Interviewer: A loop aspartate, ringed by the binder's positive charges, stands out at this site on a CS domain-containing protein from Brachionus.

The target is: MPNETVPPFSFEEKNDNAVFILVIDGLKVHRTMSSMFKKQPSNAMVQNQIITEQAINFSIQMNDSKKLYRFQIKRLPTRINPDKCKVEFEKEKVVITLLKSEAETWKQFSESDYETIHLVKS

The starting nanobody, numbered sequentially along its chain, is: QVQLVESGGGLVRPGGSLRLSCAASGSDLDLDKQGWYRQAPGKQRELVARIYIDREPEYADSVKGRFTISRDNAKNAVYLQMNSLKPEDTAVYYCNARGLSSPNIRYWGQGTQVTVSS

Computed backbone of the complex, before any changes:
């Protein structure tokens, strides 16, 4: 496997949204006409962006170092609405906003240290 | 940024002992809620032990009395002393930690293999 790791991340809930902020060291962004001037990675390539009703698999690979960051949760605490979820890119971070389909808090998920997140085996 | 690196895993016979280390390096090493998790093939990851700044450590029932978690703040390291090891303790062991600075970032190590076998 290439140089794969779980990115450091933070989590917060805002109303019906679960927001993960992934720390991607060295990530740069730019705006282009083809992206409708939305920020996109300028020095990295998204390898996976799969969001289902109960799972997420996101990965991004840095062009220079070939370091691959994978943020994957195989079973989310509640269902989400994939059509209303967003992945946004900023300098040094990726912001993933998941719209929950249910009002149940994900506080226990964060307190169990994100028990269903996929960890990279060495 | 903070990186966590586990070490001390290996192959040991039943009844033996191992000491795992989780070394933290980088900047802003104010960490809390540091712990050890393990995952055997085909099983869900489980909490083994967790240490806090402001309260007693937690242990899984299956390891109480055999495992001890400790922290050395001078070395920025957390340890798991594993005694009376059993084949059921075989797993990849991962450490994690929470950053105290805002936002409270969660860090994971890449794991160290522990195999208990005759």
């Amino acid at each position: 496997m290439p140089n794969e790791t779980v990115p450091p991340f933070s989590f917060e809930e805002k109303n019906d949204n679960a927001v993960f902020i992934l720390v991607i060291d060295g990530l740069k962004v730019h705006r282009t006409m083809s992206s409708m001037f939305k920020k996109q990675p300028s020095n990295a390539m998204v390898q996976n962006q799969i969001i289902t009703e109960q799972a997420i698999n996101f990965s991004i690979q840095m062009n220079d170092s070939k370091k691959l960051y994978r943020f994957q949760i195989k079973r989310l605490p509640t269902r989400i609405n994939p059509d209303k979820c967003k992945v946004e890119f900023e300098k040094e971070k990726v912001v993933i906003t998941l719209l929950k389909s249910e009002a149940e808090t994900w506080k226990q998920f964060s307190e169990s240290d994100y028990e269903t997140i996929h960890l990279v085996k060495s | 940024q903070v990186q966590l690196v586990e070490s001390g895993g290996g192959l040991v016979r039943p009844g033996g002992s191992l000491r795992l280390s989780c070394a933290a390096s980088g900047s802003d090493l104010d960490l809390d809620k540091q712990g050890w998790y393990r995952q055997a093939p085909g099983k869900q990851r489980e909490l083994v032990a967790r240490i806090y700044i402001d309260r007693e450590p937690e242990y899984a029932d299956s390891v109480k009395g055999r495992f001890t978690i400790s922290r050395d703040n001078a070395k920025n390291a957390v340890y798991l002393q594993m005694n009376s090891l059993k084949p059921e303790d075989t797993a990849v062991y991962y450490c994690n930690a929470r950053g105290l600075s805002s936002p409270n970032i969660r860090y994971w190590g890449q794991g160290t293999q522990v195999t208990v076998s005759s």

How do they meet?

Designer: That aspartate, target Asp113, forms salt bridges with all three CDR loops. CDR3 also lies along target Pro8 and Phe9, while the framework covers target Leu119. All structures and binding outcomes here are computed, not measured, and may be mistaken.

Interviewer: Take N96W/I105R/Y107I in CDR3. Binder Asn96 grazes target Asp113, binder Ile105 rests on target Pro8 and Phe9, and binder Tyr107 shares that proline.

Designer: It ranks far lower than the start, our baseline, with no reliable pose. Disturbed hydrophobic packing may contribute.

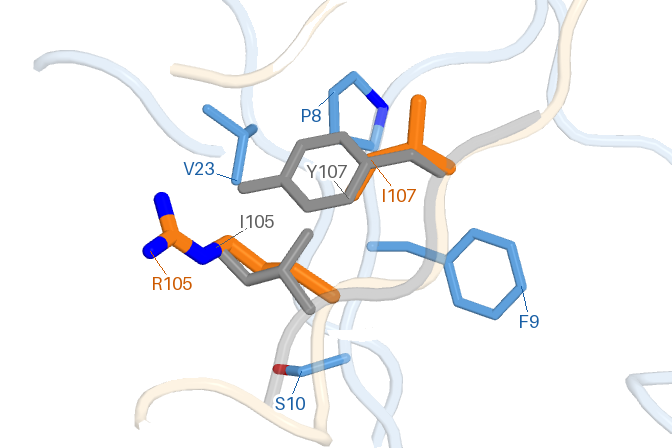
I105R/Y107I overlaid on the baseline pose near target Pro8 and Phe9, with old side chains gray, new ones orange and target residues blue. In every panel, a dashed line is a polar contact in that particular model; some don't hold up in repeat predictions, and the text doesn't count them.

Interviewer: What about K33R/R50F/N104D? Lys33 in CDR1 and Arg50 in CDR2 pair with target Asp113, and the lysine also bonds to target Glu111's backbone. Asn104 in CDR3 brushes target Phe9 and Ser10.

Designer: It greatly outperforms the start in silico and becomes the baseline. On the binder, Arg33 keeps the salt bridge, while Phe50 and Asp104 make only faint contact. Binder Arg45 shifts its hydrogen bonds from the backbone of target Glu115 and Ile117 to that of Ser112 and Asp113, and binder Arg106 gains one to target Ser110's backbone. The interface may be better seated, but no single change can take the credit.

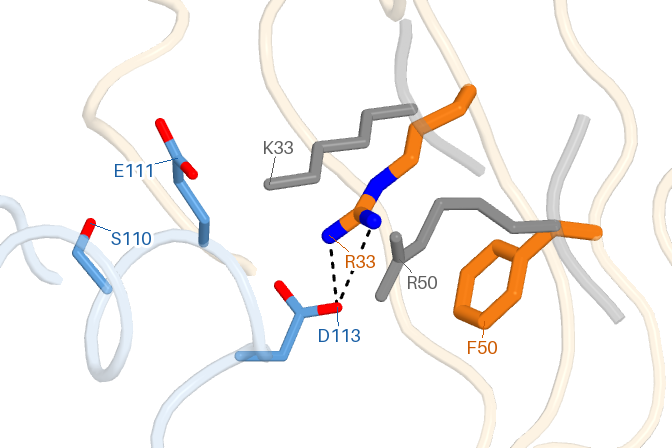
K33R/R50F near target Ser110, Glu111 and Asp113.

Interviewer: And R33K/R106T/Y107F? Both arginines pair with target Asp113, and the tyrosine covers target Pro8. Binder Arg106 also bonds to the backbone of target Phe9 and Ser110 and leans on target Tyr114.

Designer: This is predicted to be strongly deleterious, and the pose becomes uncertain. Threonine probably cannot replace arginine's reach and charge.

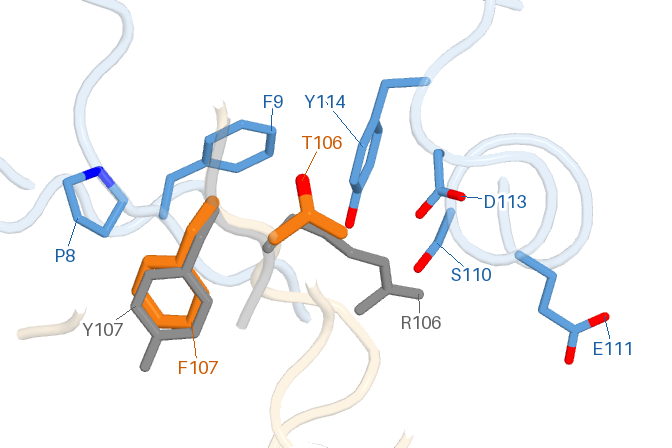
R106T/Y107F overlaid near target Pro8, Phe9 and Asp113.

Interviewer: R33Y/D104L/Y107F alters the bridge to target Asp113, light contacts with the target's Phe9 strand, and packing against target Pro8.

Designer: The candidate ranks far lower and finds no dependable placement. Losing a positive charge beside the target aspartate is one plausible cause.

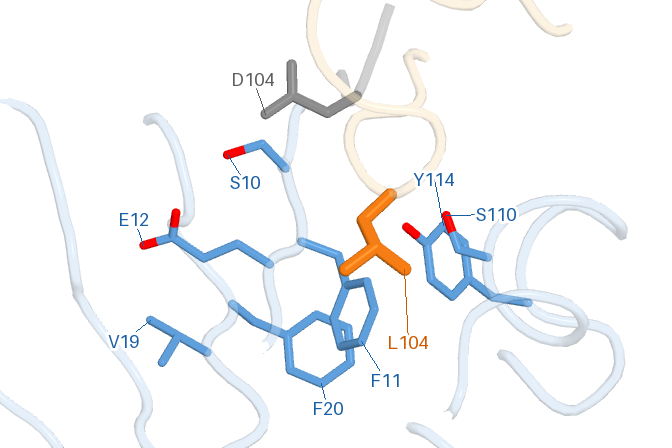
D104L overlaid near target Ser10 and Phe11.

Interviewer: How about D104S/I105F/Y107G, where the old residues line the target from Pro8 to Phe11?

Designer: It underperforms badly in silico, without a settled pose. Glycine removes the ring covering the proline and may loosen CDR3.

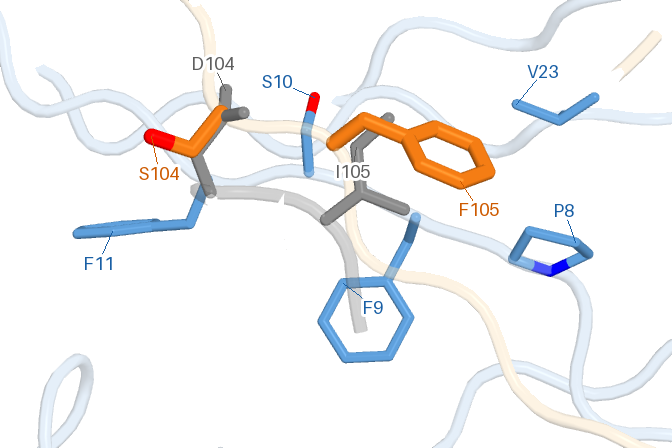
I105F/D104S near target Pro8, Phe9 and Ser10.

Interviewer: In R55K/L100K/D104K, only the old aspartate has even light, steady contact, along the target's Phe9 strand.

Designer: It ranks much lower. Binder Lys104 still skims that strand, and framework Tyr94 loses a hydrogen bond to target Val120's backbone. The charge reversal may matter, but the local contacts explain little.

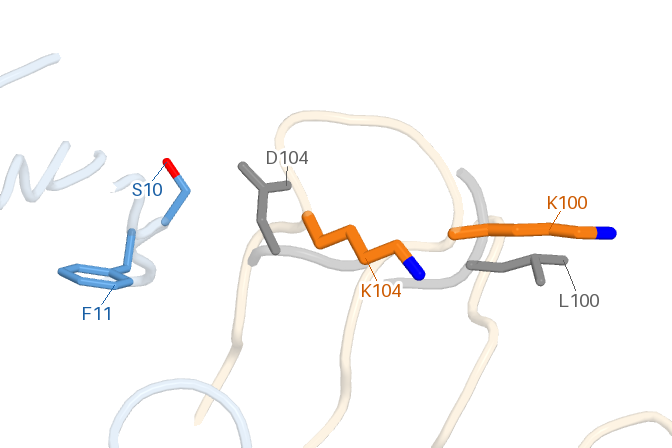
D104K/L100K with target Ser10 and Phe11.

Interviewer: What of F50K/Y107Q? The phenylalanine grazes target Asp113, and the tyrosine sits on target Pro8.

Designer: The prediction is strongly deleterious, with no trustworthy pose. Lysine should suit an acidic neighbor, so I suspect the lost tyrosine ring.

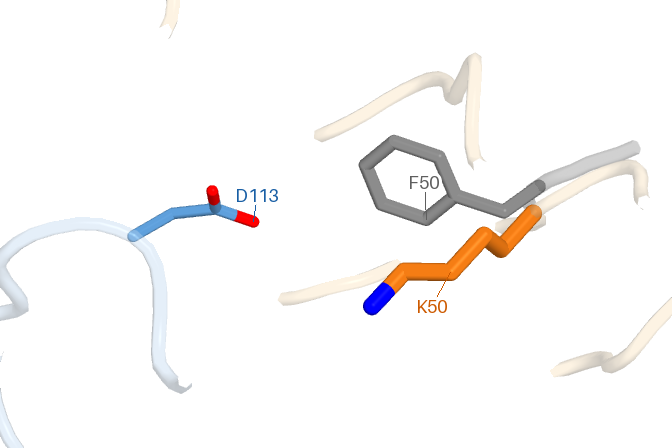
F50K overlaid near target Asp113.

Interviewer: D104F/R106V replaces the aspartate beside the target's Phe9 strand and the arginine spanning target Phe9, Ser110, Asp113 and Tyr114.

Designer: That ranks far lower. Binder Phe104 makes little contact. Binder Val106 keeps the backbone bond to target Phe9 and packs against it and target Tyr114, but the salt bridge and the bond to target Ser110 vanish. Binder Arg45 returns to its original partners. Backbone pairing and packing seem insufficient without arginine's polar tip.

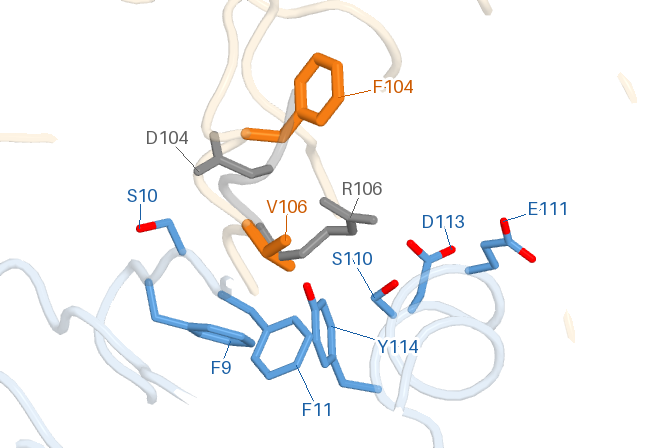
R106V/D104F near target Phe9, Asp113 and Tyr114.

Interviewer: And R33L/N96S? The arginine pairs with target Asp113, which the asparagine just reaches.

Designer: In silico it underperforms severely, leaving the placement unclear. Leucine cannot form a salt bridge, which likely contributes.

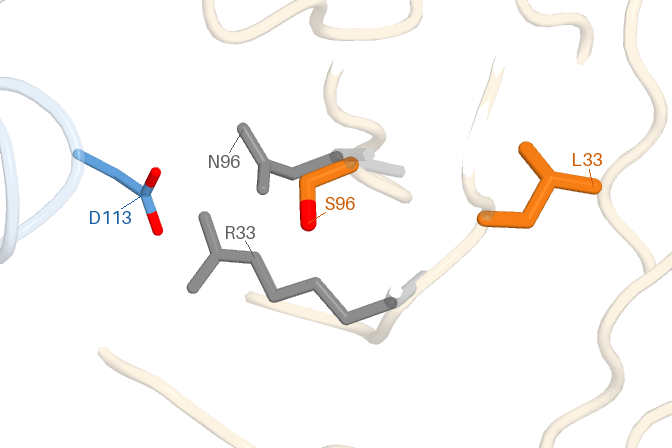
R33L/N96S overlaid near target Asp113.

Interviewer: Y52P/D104K changes a CDR2 tyrosine with no stable contact and the aspartate skimming the target's Phe9 strand.

Designer: It falls far lower in rank, with no convincing pose. Contacts don't explain this, though proline could distort CDR2 and the charge reversal recurs.

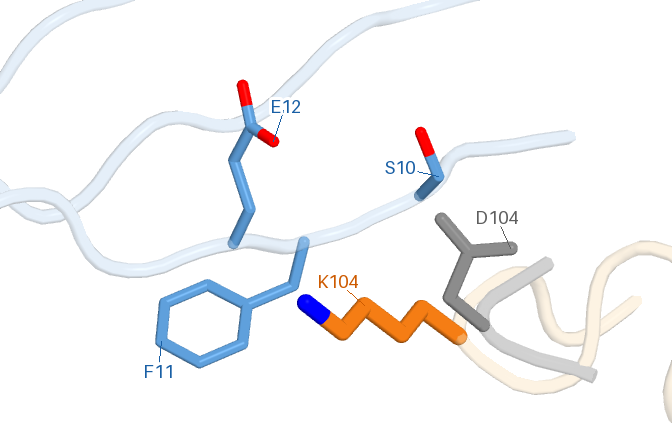
D104K overlaid near target Ser10, Phe11 and Glu12.

Interviewer: Consider N96R/D104H/I105V. The asparagine brushes target Asp113, the aspartate skims the target's Phe9 strand, and the isoleucine meets target Pro8 and Phe9.

Designer: These changes are predicted to be highly deleterious, and no firm pose emerges. Arginine might crowd the target aspartate despite its complementary charge.

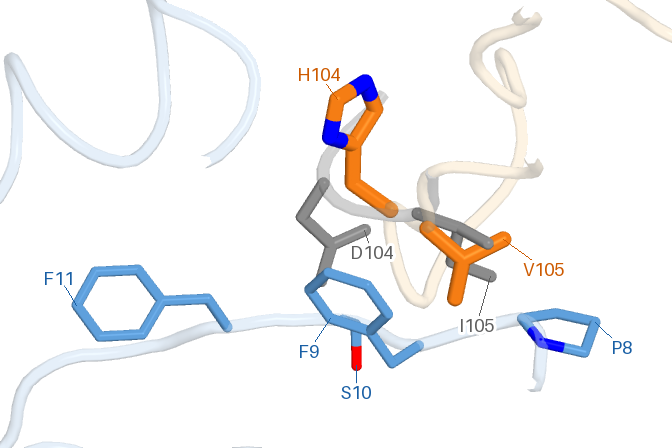
D104H/I105V overlaid near target Pro8, Phe9 and Ser10.

Interviewer: What happens with R33S/D104G, at the bridge to target Asp113 and the light contact with the target's Phe9 strand?

Designer: It ranks much lower, and its position on the target is unresolved. Serine is probably too short, besides being uncharged, to stand in for arginine.

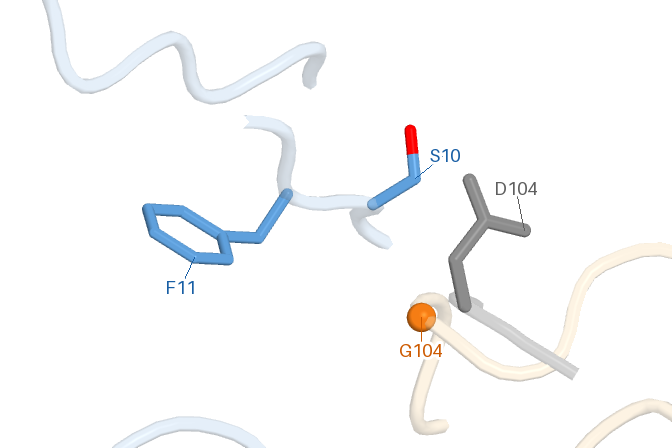
D104G overlaid near target Ser10 and Phe11.

Interviewer: R106Y/Y107F swaps the arginine linking target Phe9 and Asp113, and the tyrosine on target Pro8.

Designer: The pair underperforms heavily in silico, lacking a reliable pose. Phenylalanine preserves a ring, so the missing arginine is the likelier cause.

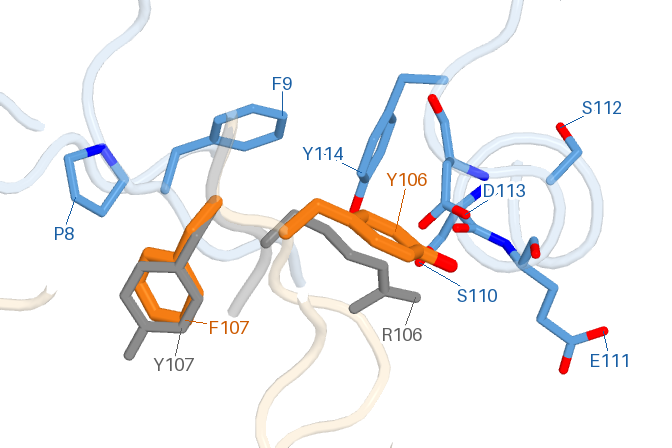
R106Y/Y107F overlaid near target Pro8, Asp113 and Tyr114.

Interviewer: And F50R/L100K? The phenylalanine grazes target Asp113, while the CDR3 leucine has no lasting contact.

Designer: This is predicted to be beneficial, and both changes enter the baseline. Binder Arg50 restores its salt bridge to target Asp113, binder Asn96 now packs there, and binder Arg33 bonds to target Glu111's backbone. The new lysine has no steady partner, so the arginine probably matters more, though neither is tested alone. The earlier gain may have come despite R50F.

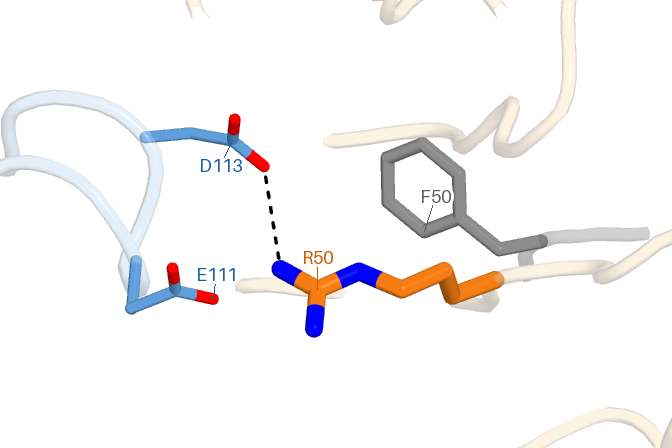
F50R near target Glu111 and Asp113.

Interviewer: How does N96P/I105R/Y107G compare? The asparagine lies against target Asp113, the isoleucine now only brushes target Phe9 and Ser10, and the tyrosine covers target Pro8.

Designer: It ranks far lower than the new baseline, with no clear pose. Proline and glycine could reshape CDR3 while removing packing.

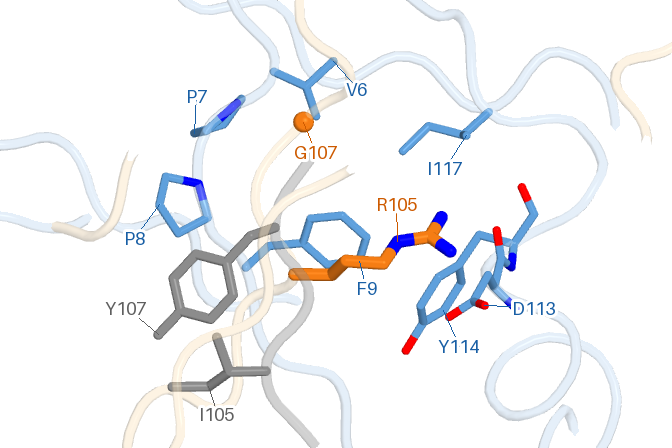
I105R/Y107G overlaid near target Pro8 and Phe9.

Interviewer: N96K/R106L changes two neighbors of target Asp113, with the arginine also holding target Phe9, Ser110 and Tyr114.

Designer: A strongly deleterious effect is predicted, and placement is doubtful. A positive charge nearby apparently cannot replace that arginine's network.

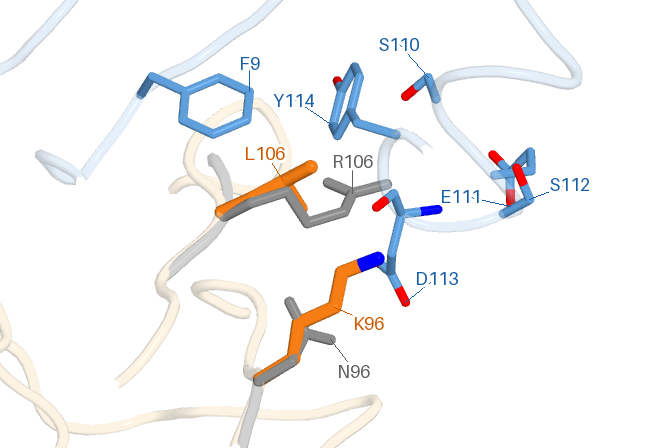
R106L/N96K overlaid near target Phe9, Ser110 and Asp113.

Interviewer: What about N96Y/D104L/Y107H? The asparagine meets target Asp113, the aspartate skims the target's Phe9 strand and Tyr114, and the tyrosine rests on target Pro8.

Designer: It underperforms by a wide margin in silico, without a credible pose. Added bulk beside the target aspartate and a more polar ring on the proline may both hurt.

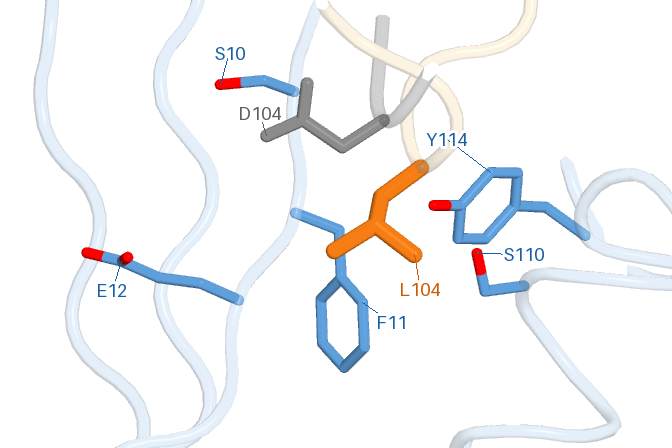
D104L overlaid near target Ser10, Phe11 and Tyr114.

Interviewer: Which candidate ranks highest overall?

Designer: The one carrying K33R/L100K/N104D, with binder Arg50 restored. It ranks far higher than the start, and its predicted interface is confident.

Its sequence is: QVQLVESGGGLVRPGGSLRLSCAASGSDLDLDRQGWYRQAPGKQRELVARIYIDREPEYADSVKGRFTISRDNAKNAVYLQMNSLKPEDTAVYYCNARGKSSPDIRYWGQGTQVTVSS

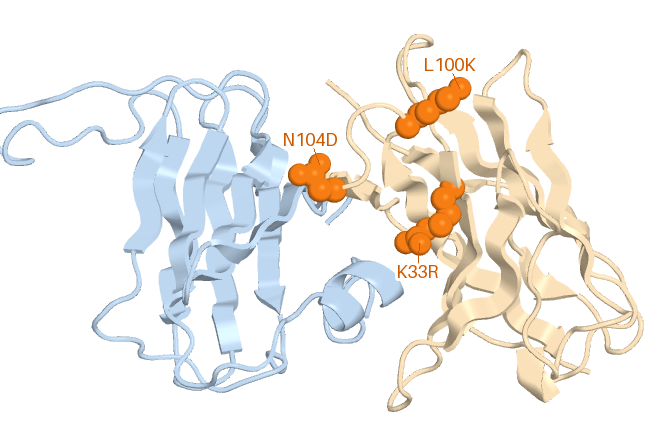
The final complex, with the target pale blue, the binder pale orange and side chains that differ from the start as orange spheres.

Interviewer: So what does this target want from a binder?

Designer: The predictions favor long, positive side chains around target Asp113: binder Arg33, Arg50 and Arg106, supported by Tyr37's hydrogen bond and a compact Asn96. Binder Arg106 also ties that acidic region to the target's Phe9 strand. They favor keeping binder Tyr107 on target Pro8, and framework Arg45, Tyr94 and Trp108 around target Leu119. Binder Asp104 accompanies both gains, though its faint contacts don't show why.

They disfavor removing binder Arg33 or Arg106, and combined substitutions at binder positions 96 and 104 to 107. Since every candidate carries several changes, each single-position preference remains an inference.